Nanobody design against a PAS domain-containing protein

The target is a PAS domain-containing protein from Alphaproteobacteria, possibly a single domain of it: MPVPYSKLLRHILLVDVAEGQHKLRVRLMGTRLVNCFDRDLTGQILQNTGSDPLGSVLAGYCRSALQERHPVAFGPMQCHMQDNDVLIHETLALPLSADMMRINMILMGISSQPRSAIGPLAG

The binder starts as this nanobody, numbered sequentially rather than by an antibody scheme: QVQLQESGGGLVQAGGSLRLSCAASGIILRKNSVAWYRQTPGKQRERIAIIIGRGFKDYVDSVKGRFTISRDDAKNTMYLQMNSLIPEDTAVYYCNLTRVLSDGSEDFWGRGTQVTVSS

In silico complex, binder last:
């Protein structure tokens, strides 16, 4: 069954890349991600969130994609959602370029499944 | 005030397993970011595992597949299950809690627990 456009946006993080990769600003943070992280970083610069570790984790994913200049995968990871729901995430970070020369955006998409599809994670 | 108390460290042979615990008082783990760091002499403290928000977990590459971070909200306790240990895992392990405030954040640290992996 095809997924409506609006449902895909809930799982997407868009990060603008500016000032020679010095500035990683969150343009859009989908509502599923906000709920998973229990934080909304929309509008913020990832390197300027103080000691909040979410900023540093996401900045790390962005730097990996920028260094590799091709899609980079992270995971699988667990995210415990409302009550007993568990989502298993694989994150794909895609460096994008509007001018075919410099990467100016990172698109991150999170694939999620109910925990029953995979079973308990190791450990 | 806020206290984080690590336990479960010790000496173990390569290939073995340990489970570290971090009990928290004066603060609720569920509402905060919690992490395990480790430090070897002469090096900077390294974050190796973290839980963010409702349970998003991330690990550094050197421990992926071998270490598992978890949190028991009822006991207000965080754990690190460490399997397939190697001598390079020898370090002091610290639990960390980051409380995000409206205009910043606060870090709280345990006193650390030694893990020694013999070859």
């Amino acid at each position: 069954m095809p997924v409506p456009y609006s449902k895909l946006l809930r799982h997407i993080l868009l990060v603008d890349v500016a000032e020679g990769q010095h500035k990683l600003r969150v343009r859009l943070m989908g509502t599923r991600l906000v709920n998973c992280f229990d934080r909304d970083l929309t509008g913020q610069i990832l390197q300027n969130t103080g000691s909040d570790p979410l900023g540093s984790v996401l900045a790390g994913y962005c730097r990996s994609a920028l260094q590799e200049r091709h899609p980079v995968a992270f995971g699988p990871m667990q995210c415990h959602m409302q009550d007993n729901d568990v989502l298993i995430h694989e994150t794909l970070a895609l460096p994008l370029s509007a001018d075919m020369m410099r990467i100016n955006m990172i698109l991150m998409g999170i694939s999620s499944q109910p925990r029953s599809a995979i079973g308990p994670l190791a450990g | 005030q806020v206290q984080l108390q690590e336990s479960g460290g010790g000496l173990v042979q390569a290939g073995g397993s340990l489970r570290l615990s971090c009990a928290a008082s004066g603060i609720i783990l569920r509402k905060n970011s919690v992490a395990w760091y480790r430090q070897t002499p002469g090096k900077q403290r390294e974050r190796i595992a973290i839980i963010i928000g409702r349970g998003f977990k991330d690990y550094v590459d050197s421990v992926k597949g071998r270490f598992t971070i978890s949190r028991d909200d009822a006991k207000n306790t965080m754990y690190l299950q460490m399997n397939s240990l190697i001598p390079e895992d020898t370090a002091v392990y610290y639990c960390n809690l980051t409380r995000v405030l409206s205009d910043g954040s606060e870090d709280f640290w345990g006193r650390g627990t030694q893990v020694t992996v013999s070859s």

All structures and outcomes here come from computed predictions, not from measurements of binding.

D58E, in the binder's CDR2, is computed to be unfavorable. It lengthens an acidic side chain by a methylene group, but neither this variant nor the starting design has a reliably predicted binding mode, so contacts cannot explain the difference. The starting design remains the reference for comparison.

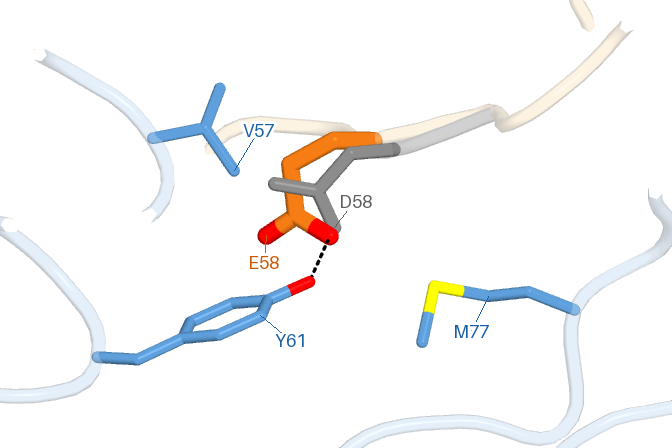
D58E with target V57, Y61 and M77, showing the old side chain in gray, the new one in orange and the target's residues in blue. Here and below, any dashes link polar atoms that lie close in one sampled model; the text counts only contacts that most of the models share.

I52T, also in CDR2, is predicted to destabilize the complex. Threonine keeps the branching of isoleucine but is smaller and more polar. The nanobody's placement is still uncertain, so no particular contact can be blamed, and the reference is unchanged.

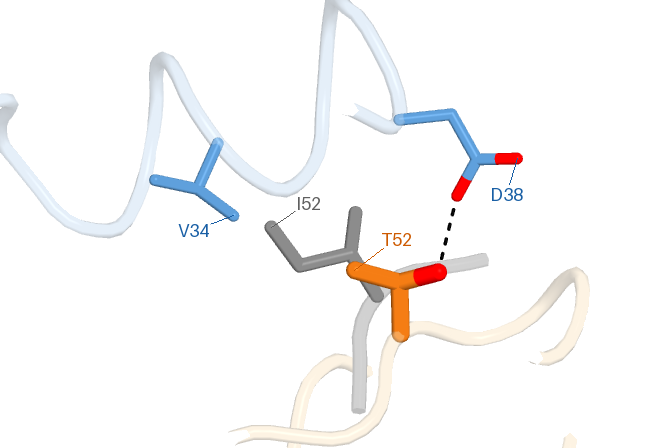
I52T with target V34 and D38, the old binder laid onto the new pose.

G55S+V100A is expected to reduce affinity. It adds a small polar side chain in CDR2 and trims a hydrophobic one in CDR3. Without a dependable model of the complex the result has no structural explanation, and neither substitution is kept.

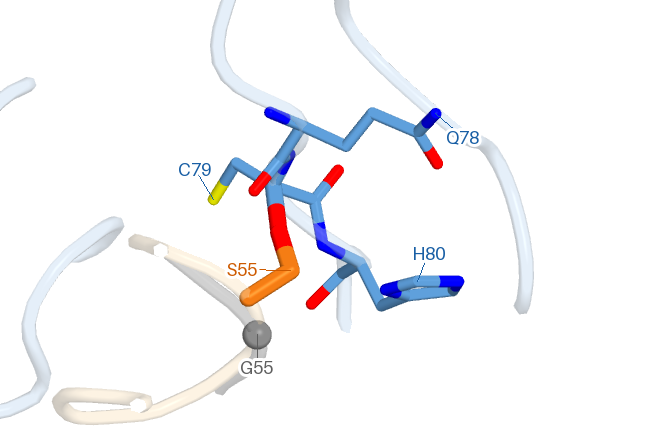
G55S with target Q78, C79 and H80.

R54K, in CDR2, is predicted to stabilize the complex. The nanobody now takes up a well-defined position. Its K54 forms a salt bridge with target D38, packs against target N35 and hydrogen bonds to both the side chain and backbone of that residue, while its own backbone pairs with that of target C36. Arginine is also positive, so the compact amine of lysine may simply fit this polar spot better, although there is no reliable arginine model to compare. This variant becomes the reference.

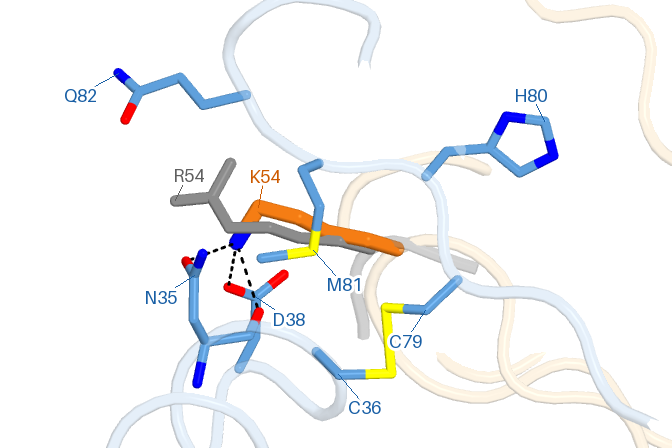
R54K with target N35, C36, D38, C79, H80, M81 and Q82.

With S33P+V100Q, the modelled interface improves. In CDR1, proline lies against target P53 as serine did, offering a more hydrophobic surface and perhaps a stiffer loop. In CDR3, valine packed against target R39 and D52, whereas glutamine only grazes those residues and target S51 and P53. Binder D58 also gains contact with target V57. The benefit cannot be assigned to either substitution alone, and both are carried into the reference.

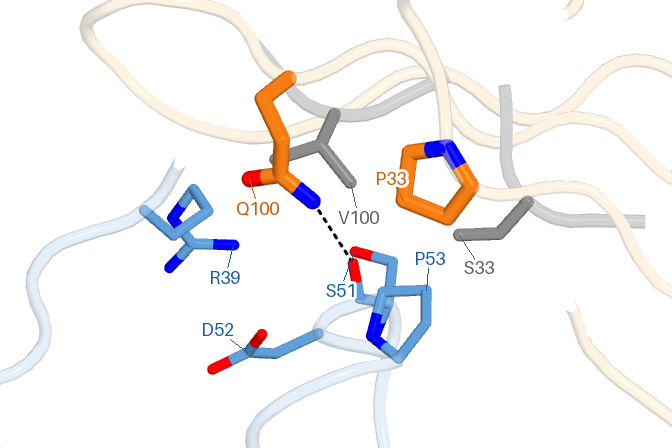
V100Q and S33P with target R39, S51, D52 and P53.

K57A, in CDR2, is expected to enhance affinity greatly. The lysine only brushed target M77, Q78, H80 and H89, whereas alanine sits directly against target C79. Other binder residues engage as well: I51 packs against target C79, Y59 hydrogen bonds to the backbone of target Q78, and framework T68 meets target H80. Binder K54 gives up its packing against target N35. Removing a long, charged side chain probably lets the nanobody settle closer to the target strand that runs from M77 to M81. A57 joins K54, P33 and Q100 in the reference.

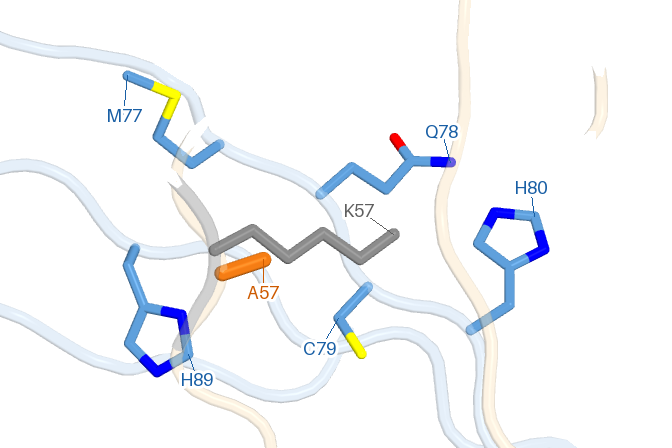
K57A with target M77, Q78, C79, H80 and H89.

I50L+D107E is computed to be unfavorable, despite the conservative chemistry. In CDR2, isoleucine was at the margin of target P53 and V57, and leucine packs more firmly against P53. In CDR3, glutamate skims target G50, as aspartate did, and also S51. However, binder D58 loses its packing with target Y61, and binder Y59 with target M77. A small local gain may therefore cost more elsewhere, though which substitution is responsible is unclear. The reference stays as it is.

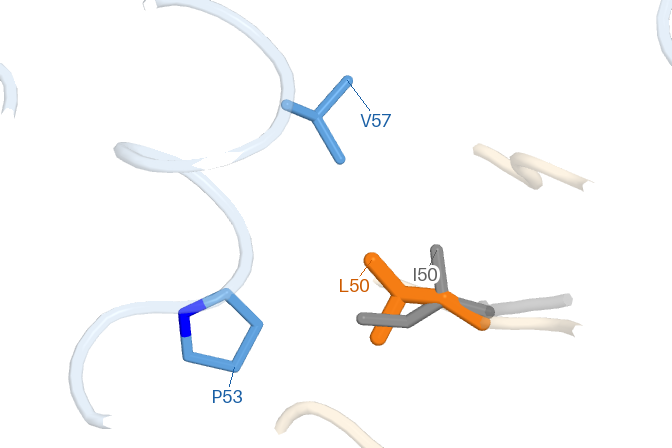
I50L with target P53 and V57.

G55R+D107Y is predicted to destabilize the complex severely, leaving no reliable binding mode. In the reference, the backbone of binder G55 hydrogen bonds to target H89, while binder D107 is peripheral, near target G50. So close a backbone approach may leave no room for arginine, but the tyrosine could also contribute. Both substitutions are discarded.

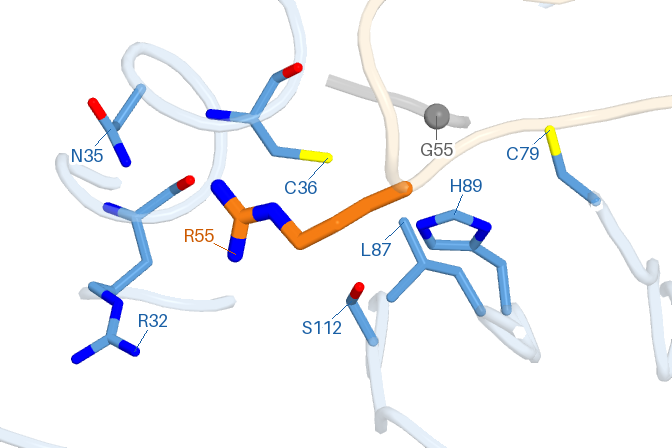
G55R with target R32, N35, C36, C79, L87, H89 and S112, the variant laid onto the earlier design's pose.

I52A is expected to reduce affinity sharply, and the nanobody's position becomes uncertain. The isoleucine of the reference packs against target F37 and L54, a hydrophobic patch that a methyl group probably cannot cover. The earlier result with the smaller, more polar threonine fits that reading. I52 is retained.

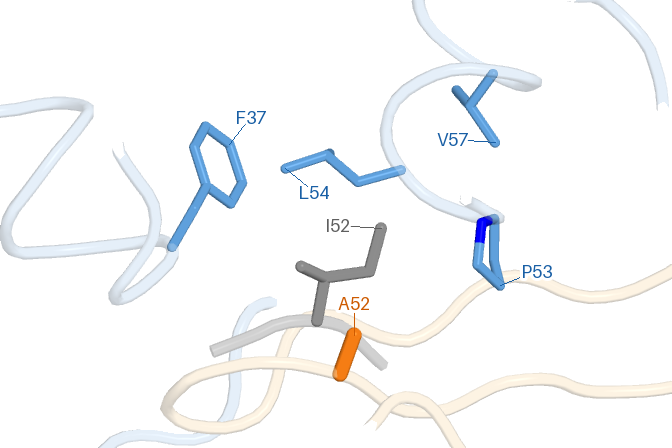
I52A with target F37, P53, L54 and V57.

With I50E, the modelled interface deteriorates drastically and the complex is no longer predicted with confidence. Binder I50 makes only light contact with target P53 and V57, but these nonpolar neighbors offer nothing to compensate a carboxylate shielded from water. That is a plausible cause, and it would explain why the variant containing leucine here suffers less. The reference keeps I50.

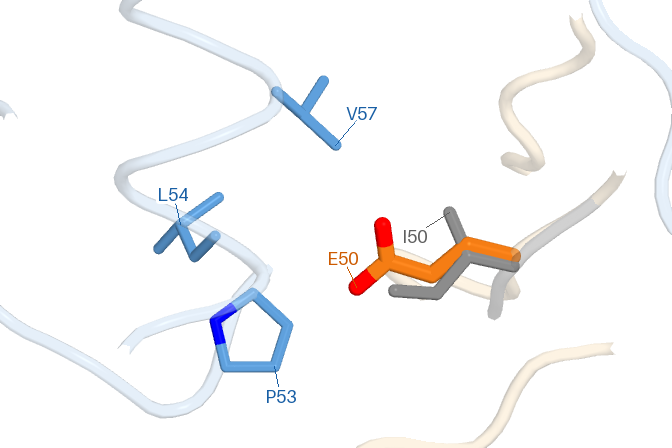
I50E with target P53, L54 and V57, the variant laid onto the earlier design's pose.

G53E+F56A, both in CDR2, is computed to be highly unfavorable and cannot be placed reliably on the target. In the reference, binder G53 lies just within reach of target C36, F37 and D38, and binder F56 packs against target F37 and H89. Glutamate could crowd the loop or repel D38, while alanine removes an aromatic contact. Either might account for the result, and neither is kept.

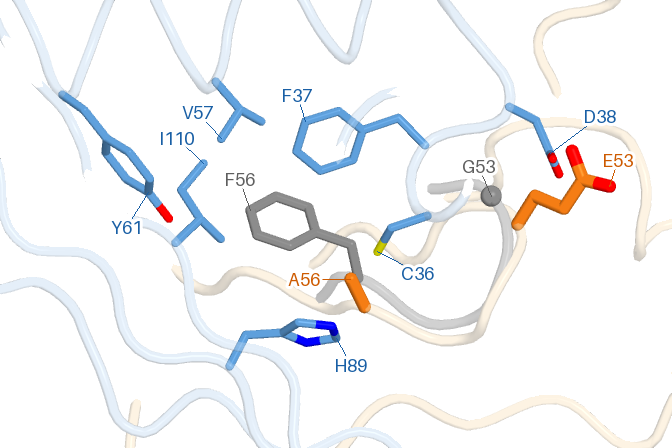
F56A and G53E with target C36, F37, D38, V57, Y61, H89 and I110, the variant laid onto the earlier design's pose.

Y59E, in CDR2, is predicted to destabilize the complex strongly. Tyrosine packs against target M77 and hydrogen bonds to the backbone of target Q78, whereas glutamate makes only glancing contact with either. A charged side chain seems a poor replacement for a broad ring beside methionine. Y59 stays in the reference.

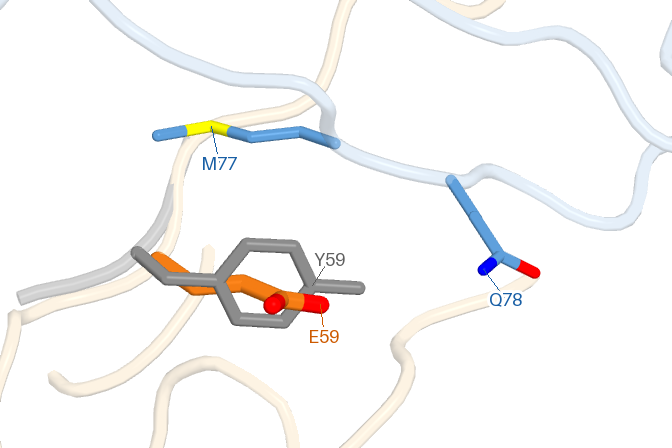
Y59E with target M77 and Q78.

F56Y is expected to reduce affinity by a wide margin, and the binding mode becomes uncertain. The only addition is a hydroxyl on the ring that packs against target F37 and H89. This suggests a snug, largely nonpolar site with no room or hydrogen-bonding partner for that group. The reference retains phenylalanine.

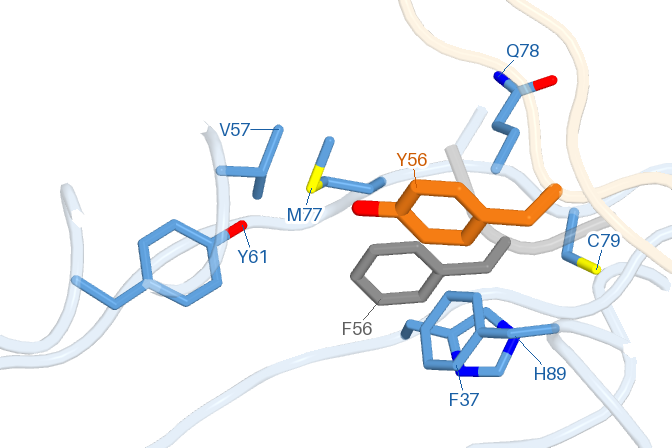
F56Y with target F37, V57, Y61, M77, Q78, C79 and H89.

With I51H+Y59L, both in CDR2, the modelled interface deteriorates markedly. Histidine still packs against target C79, as isoleucine did, but leucine scarcely reaches target M77 and lacks the hydrogen bond to the backbone of target Q78. As with Y59E, the loss of tyrosine's contacts is a likely cause, although the more polar histidine may add to the cost. The reference is unchanged.

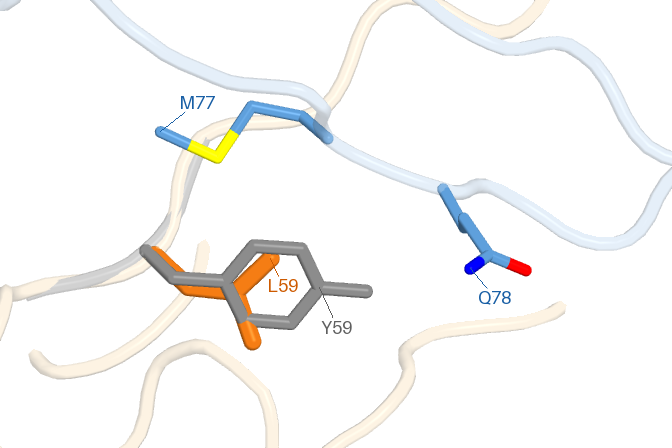
Y59L with target M77 and Q78.

G53K+D58F is computed to be very unfavorable, with no dependable placement on the target. Binder D58 in the reference packs against target V57, Y61 and M77 and hydrogen bonds to Y61. Phenylalanine is bulkier and cannot make that bond. Lysine at binder position 53 may also crowd the loop, since variants with either charge there fare badly, but neither isolates that position. The pair is not kept.

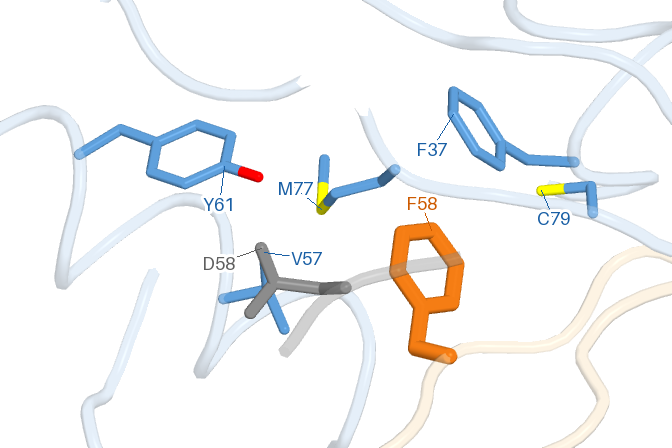
D58F with target F37, V57, Y61, M77 and C79.

The best design overall carries S33P+R54K+K57A+V100Q. It has a confidently modelled interface and is predicted to bind far better than the starting design: QVQLQESGGGLVQAGGSLRLSCAASGIILRKNPVAWYRQTPGKQRERIAIIIGKGFADYVDSVKGRFTISRDDAKNTMYLQMNSLIPEDTAVYYCNLTRQLSDGSEDFWGRGTQVTVSS

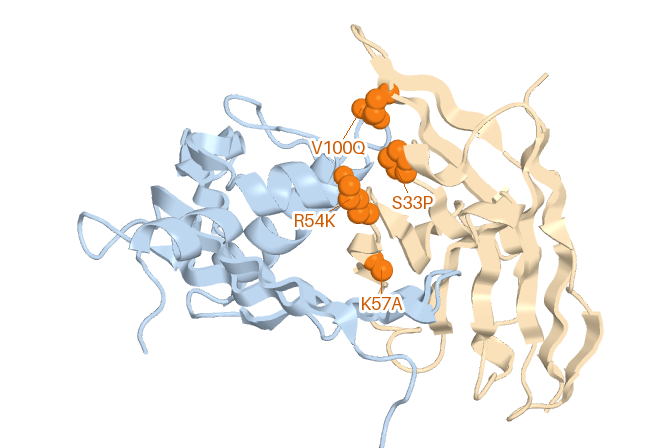
The final complex, with the target in pale blue, the binder in pale orange and the side chains that differ from the start as orange spheres.

The predictions favor a binder that leads with CDR2 and lies close along the target strand from M77 to M81. In the final model, the backbones of framework I69 and R71 pair with target H80, and R71 also with Q82, while binder T68 and S70 pack against H80. On the other side, binder P33 and T98 rest on target P53, and binder R47 and S105 hydrogen bond to target S56 and the backbone of S51, respectively. Apart from position 33, these supporting positions are untested.

Within CDR2, the single substitutions favor lysine at 54 for target N35 and D38, a small alanine at 57 against C79, isoleucine at 52 and phenylalanine at 56 around F37, and tyrosine at 59 for M77 and Q78. With less direct evidence, the predictions also favor aspartate at 58 for target Y61, isoleucine at 50 and 51, and glycine at 53 and 55. They argue against a negative charge at binder position 50 or 59, a smaller side chain at 52, a hydroxyl on the ring at 56, lysine at 57, and probably any bulk in place of the two glycines.